# Substitutions in an antibody against a Rap1a domain protein

The target is a Rap1a immunity protein domain-containing protein from an unclassified Synechococcus. The site studied here combines helices and loops, and the binder is an antibody Fv, a pair of heavy and light variable domains.

Target sequence, possibly one domain of the full protein: MRNQSIKTLALLGGLLLATTTAKAENPYDPNSYWFGFTAGAGATLCQSVKAGIISKANGVSVFDGIRESFETDPKITEFKDDFLVAFQILKKSPDCNGVIE

Starting antibody: VH: DVQLQESGPSLVKPSQTLSLTCSVTGDSVSSQAWSWIRKFPGNRLEYMGYVSLLDITVYNPSLKSRISITRDTSKNQYYLDLNSVTTEDTATYYCANFEGDYWGQGTLVTVSA VL: DIVLTQSPATLSVTPGNSVSLSCRASQSVRSNLHWYQQKSHESPRLLIKYASTLESGIPSRFSGSGSGTDFTLSINSVETEDFGMYFCQQAFEDPHTFGGGTKLEIK

Folding the sequences together gives this model.
């Protein structure tokens, strides 16, 4: 395993932690933030699958992991409604066919 | 409209490399992912693999290290190379886009001594 | 590899009657199941994508249903132009795989 892989995983974990721990100093509306995160991550997954970069099975697994975080992570579960709004938008996108249903 | 056309030899000897070209018109070869599929005698279809927009390739493990799919954006073509062929590689070979809505007409390749 | 099992292998039908073709996957592909038609000496033609979405230009007598592991292609009022081979394909997991096909022939 190379240093870049470890730094990438720490950066992703740090990003989630930074966004949740920085909200008191952060001018962002937390509801808009988690809506935007879900919509952006979902759209990126769908485009990556469409481009043949990742399989549909892997895109589904990644999005299911995001869903599970909003169901089980006490730092963000209060924003599950923001996830659900983004999810409904993603379901309507033809690019997400077979990935986000 | 997008059109695909296979070209290459119709007869290849065992142990040689089968090399096919797919010429794409009506779209850029760089705008989507592209596939090779073959149909054996007896109507069995096999998905051989594809090349993605970022030149990432995914191959059917049944073909292991024998297969290579590449592309050339300057010629608007993508290619199949299948090494060390045997008579079991006799099939009709199709190029198709990744989503499967555009197909070439197919080219029969016979592997025979 | 995900195995797709199509049944029946051959289906004989009188034009005007309706038919259903089955495709079963060895594990869930969710909605990622596509149907192709292939007539003699022609390339495969995409009919149905994502289990139930009719491809542009395909007659409305074709329809698809199912999810997970069990899928059905239905042809309402078969026409003489419909005879040929029908294949299901999953593109959910690599390698993509095809079913063994169903031959639709005149009774």
């Amino acid at each position: 395993m190379r240093n870049q892989s470890i730094k990438t995983l720490a950066l992703l974990g740090g990003l989630l932690l930074a966004t949740t721990t920085a909200k008191a100093e952060n001018p962002y509306d937390p509801n808009s933030y988690w809506f935007g995160f879900t919509a952006g991550a979902g759209a990126t997954l769908c485009q990556s699958v469409k481009a043949g970069i990742i399989s549909k099975a892997n895109g589904v697994s990644v999005f299911d992991g995001i869903r599970e975080s909003f169901e089980t992570d006490p730092k963000i579960t209060e924003f599950k409604d923001d996830f659900l709004v983004a999810f409904q938008i993603l379901k309507k996108s033809p690019d997400c066919n077979g990935v986000i249903e | 409209d997008v059109q695909l056309q296979e070209s290459g030899p119709s007869l290849v000897k065992p142990s040689q490399t089968l090399s096919l070209t797919c010429s794409v018109t009506g779209d850029s070869v760089s705008s989507q992912a592209w596939s090779w599929i073959r149909k054996f005698p007896g109507n069995r279809l096999e998905y051989m693999g594809y090349v993605s927009l970022l030149d990432i390739t995914v191959y059917n493990p049944s073909l292991k290290s024998r297969i290579s799919i590449t592309r050339d954006t300057s010629k608007n073509q993508y290619y199949l190379d299948l090494n060390s062929v045997t008579t079991e590689d006799t099939a009709t070979y199709y190029c198709a886009n990744f989503e499967g809505d555009y197909w070439g007409q197919g080219t029969l390749v016979t592997v025979s001594a | 590899d995900i195995v797709l099992t199509q049944s029946p292998a051959t289906l004989s039908v009188t034009p005007g009657n309706s038919v259903s073709l089955s495709c079963r996957a060895s594990q869930s592909v969710r909605s990622n199941l596509h149907w192709y038609q292939q007539k003699s000496h022609e390339s495969p033609r995409l009919l149905i994508k994502y289990a139930s979405t009719l491809e542009s230009g395909i007659p409305s007598r074709f329809s698809g249903s199912g999810s997970g592991t069990d899928f059905t292609l239905s042809i309402n009022s078969v026409e003489t132009e419909d005879f040929g081979m029908y294949f299901c394909q999953q593109a959910f997991e690599d390698p993509h795989t095809f079913g063994g096909g169903t031959k639709l022939e005149i009774k």

Numbering runs sequentially along each chain rather than following an antibody scheme. The heavy chain initially meets target A51, G52 and I53, while the light chain meets target K56, A57, V60, D64, N97, G98 and E101.

All structures are modelled, and binding effects are predicted from those models rather than measured. Each candidate is made from and compared with the reference, the best design so far.

## Light N32Y

Problem: Light N32 in CDR-L1 rests against target K56 and G98 and hydrogen-bonds to the G98 backbone. What does tyrosine do here?

Solution: The candidate is a far poorer predicted binder. Its placement on the target is uncertain, so its contacts are unknown. The large ring plausibly cannot fit where the compact amide makes its hydrogen bond.

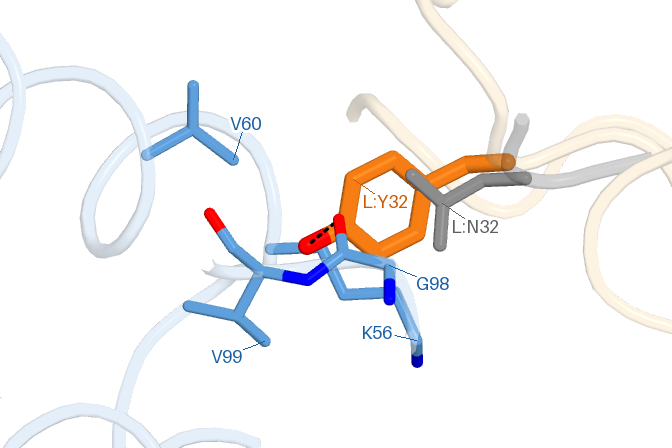
Light N32Y beside target K56, V60, G98 and V99, with the old side chain gray, the new one orange and target residues blue. Here and below, any dashes link polar atoms that lie close in one sampled model; the discussion ignores those that don't recur across predictions.

## Heavy S52D

Problem: Heavy S52 in CDR-H2 lies against target G52. How does aspartate compare?

Solution: The calculation strongly disfavors it and finds no reliable binding arrangement. Aspartate may bring a charge close to the target loop with nothing to compensate for the water it sheds.

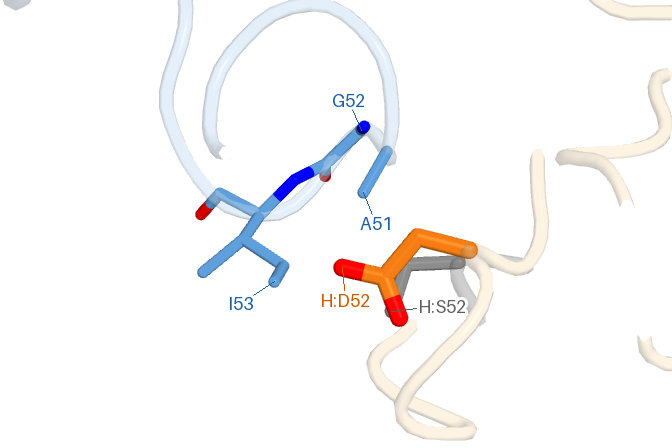
Heavy S52D, overlaid on the reference pose, near target A51, G52 and I53.

## Light F92V

Problem: Light F92 in CDR-L3 contacts target K56, A57 and V60, and its backbone hydrogen-bonds to that of A57. What follows a change to valine?

Solution: This substitution is expected to hurt greatly, and the complex cannot be modelled with confidence. Valine is hydrophobic too, but probably too short to cover the helix surface as the ring does.

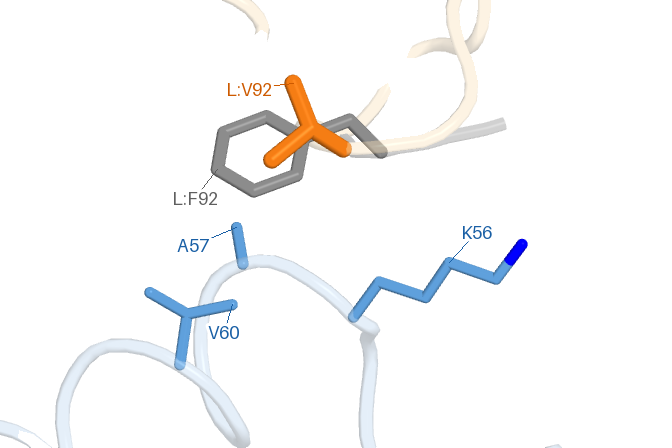
Light F92V with target K56, A57 and V60.

## Heavy A33M

Problem: Heavy A33 in CDR-H1 only grazes target A51. What happens with the longer methionine?

Solution: The result is a much poorer predicted binder, with no dependable placement. Slight contact need not mean spare room, and methionine may crowd the target or neighboring antibody loops.

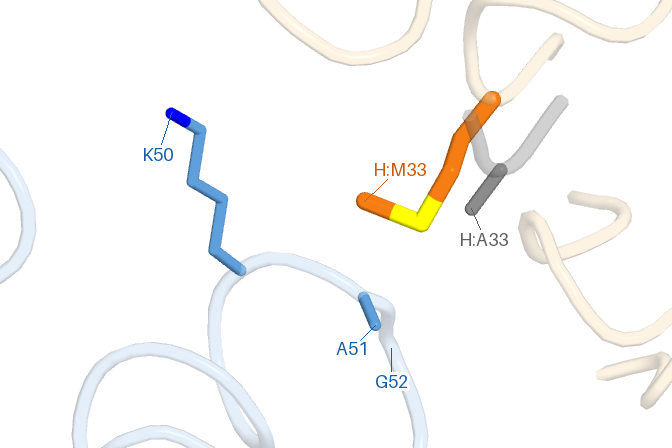
Heavy A33M with target K50, A51 and G52.

## Light F92P

Problem: Light F92 lays its ring along the target helix and shares a backbone hydrogen bond with target A57. How does proline fare?

Solution: Proline is strongly disfavored by the calculation, and its contacts are unresolved. It lacks a backbone NH and constrains the loop, but valine's similar result suggests that losing the ring is damaging enough.

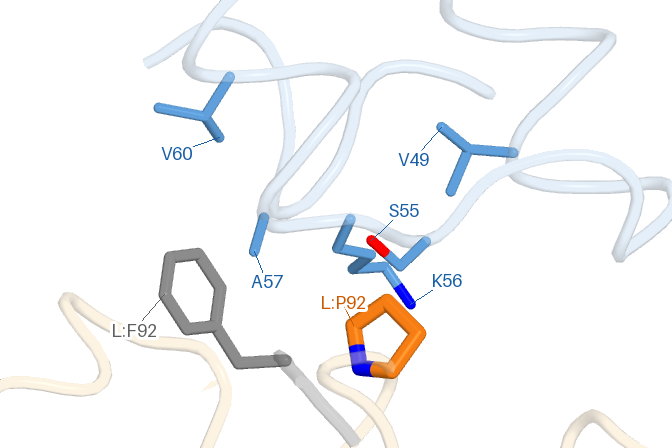
Light F92P, overlaid on the reference pose, near target V49, S55, K56, A57 and V60.

## Heavy L54P

Problem: Heavy L54 in CDR-H2 leans on target I53. What is the effect of proline?

Solution: The candidate is a comparable predicted binder, and the reference keeps leucine. Proline also contacts target I53, suggesting that a compact nonpolar ring suffices and that the loop tolerates its rigidity.

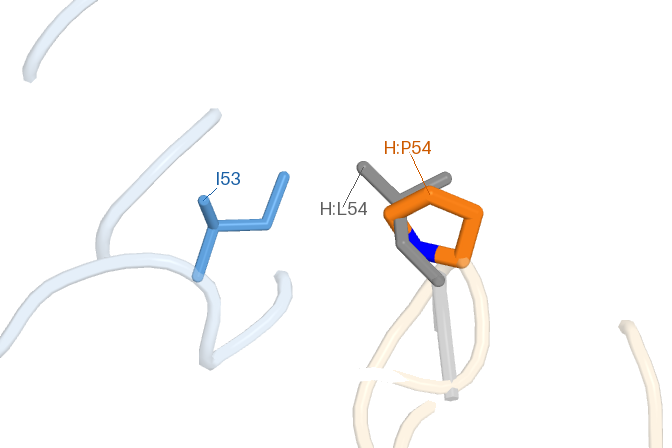
Heavy L54P with target I53.

## Heavy Y50K

Problem: Heavy Y50 in CDR-H2 sits against target G52. What changes with lysine?

Solution: Lysine is expected to hurt. It touches target G52 and hydrogen-bonds to its backbone, while light F92 gains a backbone hydrogen bond with target K56. However, heavy L53 loses its backbone bond with target A51, and heavy L54 loses contact with target I53. The new bonds apparently do not repay the loss of the ring and these neighboring contacts.

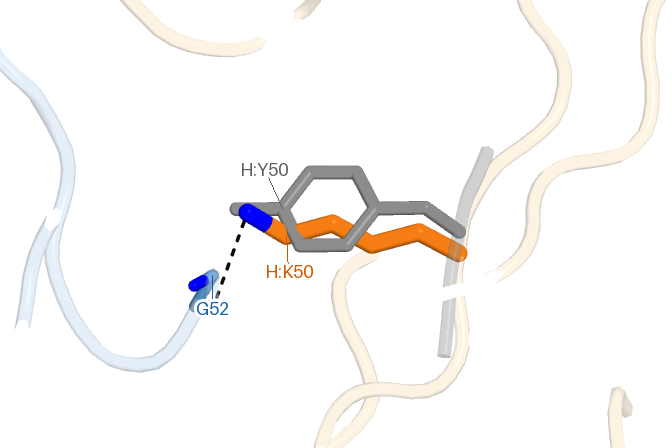
Heavy Y50K with target G52.

## Light R30L

Problem: Light R30 in CDR-L1 touches target V60 and forms a salt bridge with target D64. How does leucine compare?

Solution: The candidate is a better predicted binder and becomes the reference. Leucine gives up the salt bridge but stays against target V60. Exposed salt bridges often contribute little because water competes for both charges, so a less flexible, nonpolar partner for valine may be worth more.

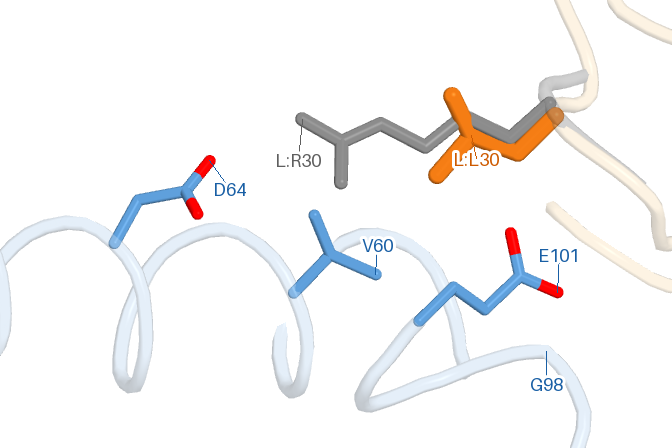
Light R30L with target V60, D64, G98 and E101.

## Heavy L53V

Problem: Heavy L53 in CDR-H2 contacts target A51, and their backbones share a hydrogen bond. What does valine do?

Solution: The calculation favors valine, which joins light L30 in the reference. The same interactions with target A51 persist, so the contacts do not explain the gain. Valine's branching near the backbone may steady the loop.

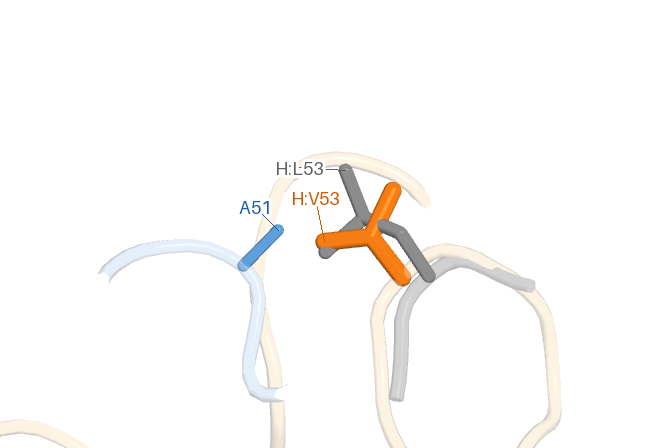
Heavy L53V with target A51.

## Light E93D

Problem: In the current reference, light E93 in CDR-L3 just brushes target A57. What comes of shortening it to aspartate?

Solution: The change is expected neither to help nor to hurt, and glutamate stays. Aspartate sits more fully against target A57, but that contact seems to matter little.

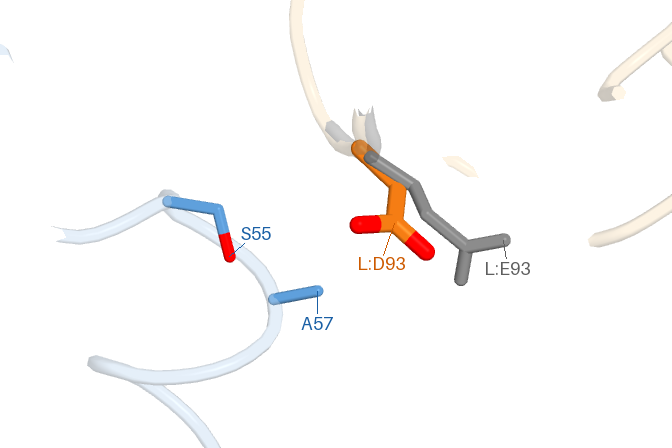
Light E93D with target S55 and A57.

## Light N32S

Problem: Light N32 now hydrogen-bonds to target K56 as well as the target G98 backbone, and nestles against both residues. How does the smaller serine fare?

Solution: Serine gives a poorer predicted binder. It still touches target K56 but loses the hydrogen bonds and the contact with target G98. Light Y50 also trades its hydrogen bond to target K56 for simple packing. Together with the tyrosine result, this suggests that asparagine's size and polar groups both matter.

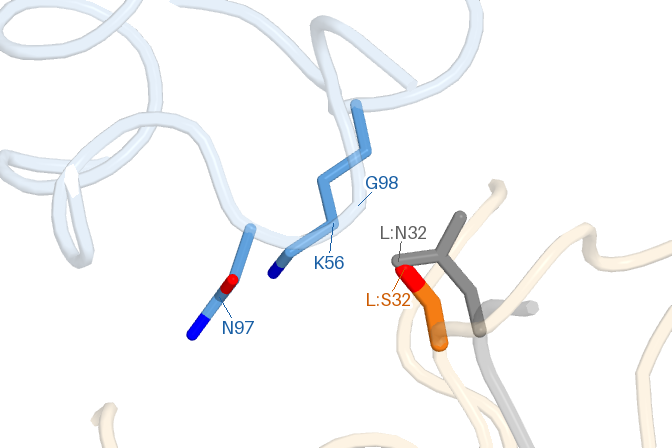
Light N32S with target K56, N97 and G98.

## Heavy L54Y

Problem: Heavy L54 offers an aliphatic surface to target I53. What happens with aromatic tyrosine?

Solution: Tyrosine is disfavored by the calculation. It keeps the contact with target I53, which heavy I56 now touches too, so lost packing is no explanation. Since proline is tolerated, tyrosine's bulk or polar hydroxyl may be the cost.

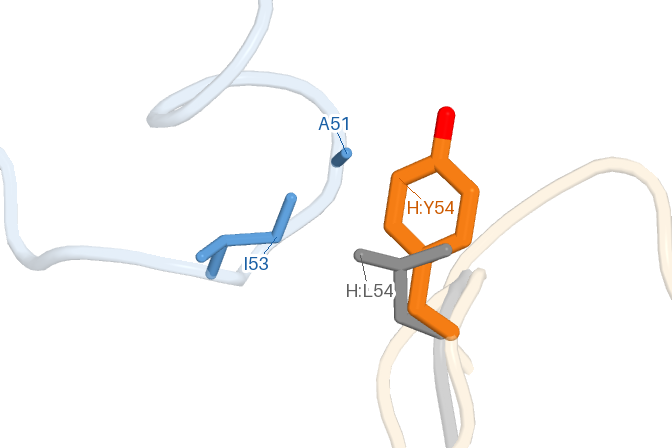
Heavy L54Y with target A51 and I53.

## Heavy E99Q

Problem: Heavy E99 in CDR-H3 makes marginal contact with target K50. What is the effect of neutral glutamine?

Solution: The substitution is expected to hurt, although glutamine gains a hydrogen bond to the target K50 backbone. Glutamate's charge may attract that lysine even without a close salt bridge, a benefit the amide cannot supply.

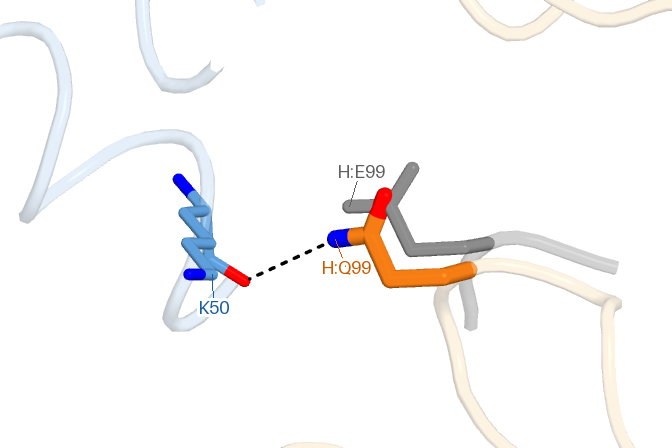
Heavy E99Q with target K50.

## Heavy Y50M

Problem: Heavy Y50 covers target G52. How does flexible, nonpolar methionine compare?

Solution: This candidate is a poorer predicted binder, though methionine still reaches target G52. With lysine also disfavored, a reasonable inference is that a flat, rigid ring suits the exposed backbone of glycine better than a flexible chain does.

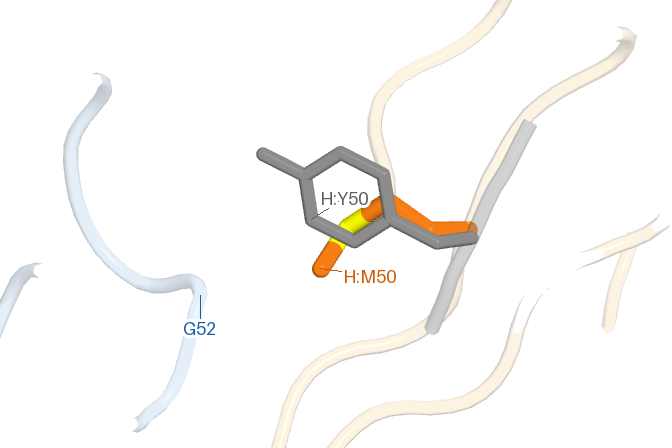
Heavy Y50M with target G52.

## Heavy A33L

Problem: Heavy A33 has only a glancing contact with target A51. What does branched leucine do there?

Solution: The calculation strongly disfavors leucine and yields no trustworthy complex. Methionine behaves alike, which points to a space too tight for large side chains.

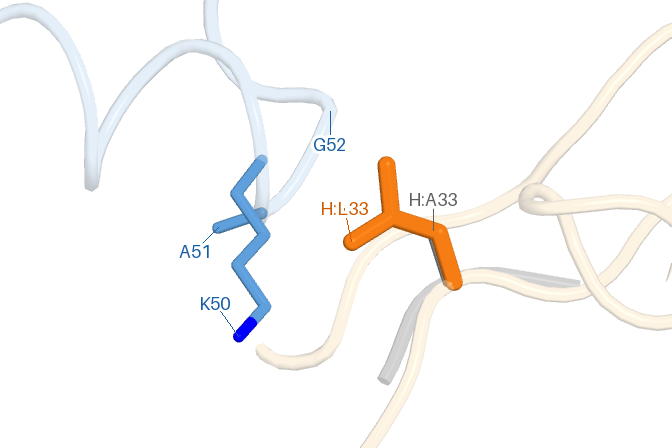
Heavy A33L, overlaid on the reference pose, near target K50, A51 and G52.

## Light A91D

Problem: Light A91 in CDR-L3 scarcely reaches target K56. What follows a change to aspartate?

Solution: Aspartate is expected to help and is carried into the reference. It rests against target K56 and forms a salt bridge with it. The carboxylate probably complements a lysine already held by light N32 and light Y50, where charge pairing may be worth more than at an exposed edge.

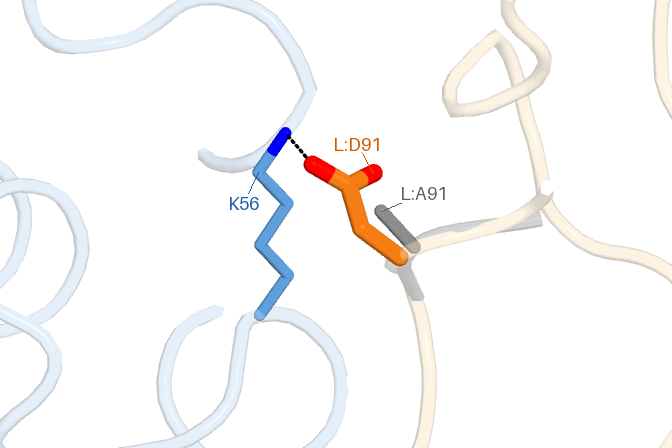
Light A91D with target K56.

## Heavy S30T

Problem: Heavy S30 in CDR-H1 has no consistent contact with the target. How does threonine fare?

Solution: It is neither favored nor disfavored by the calculation, so serine remains. Threonine makes no lasting contact either, and its extra methyl group probably lies outside the interface.

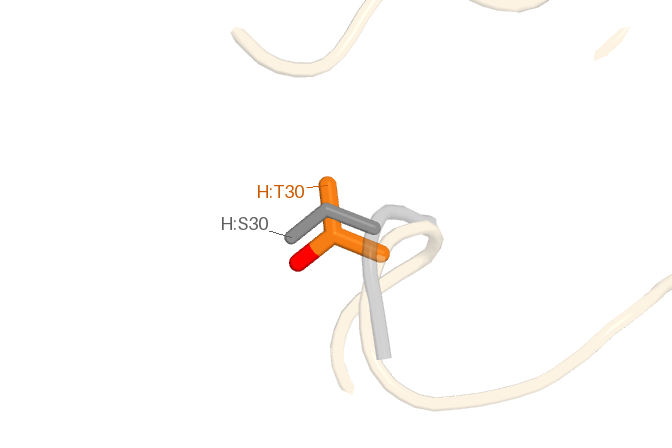
Heavy S30T, with no target residue near enough to draw.

## The resulting design

The best design overall carries light R30L, heavy L53V and light A91D. It is a far better predicted binder than the starting antibody, and its interface is modelled with confidence.

Final sequence: VH: DVQLQESGPSLVKPSQTLSLTCSVTGDSVSSQAWSWIRKFPGNRLEYMGYVSVLDITVYNPSLKSRISITRDTSKNQYYLDLNSVTTEDTATYYCANFEGDYWGQGTLVTVSA VL: DIVLTQSPATLSVTPGNSVSLSCRASQSVLSNLHWYQQKSHESPRLLIKYASTLESGIPSRFSGSGSGTDFTLSINSVETEDFGMYFCQQDFEDPHTFGGGTKLEIK

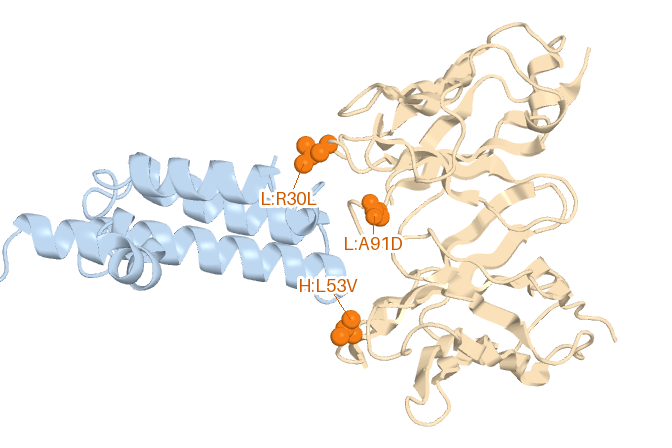
The whole final complex, with the target pale blue, the antibody pale orange and side chains that differ from the start as orange spheres.

## What this target wants from a binder

Around target K56, the predictions favor a closely fitted polar setting: aspartate at light 91 for the salt bridge, with asparagine at light 32 and tyrosine at light 50 supplying hydrogen bonds. Along the target helix they favor phenylalanine at light 92, against K56 and A57, and nonpolar leucine at light 30, against V60.

Around target A51, G52 and I53, they favor an aromatic ring at heavy 50, small uncharged residues at heavy 33 and 52, valine at heavy 53 with its backbone hydrogen bond, and a modest nonpolar side chain at heavy 54. Near target K50, glutamate is preferred to glutamine at heavy 99.

The calculations argue most strongly against bulk at heavy 33 or light 32, aspartate at heavy 52, and removing the ring at light 92. They also caution against choosing a substitution for a new hydrogen bond alone, since the shape or charge given up may matter more.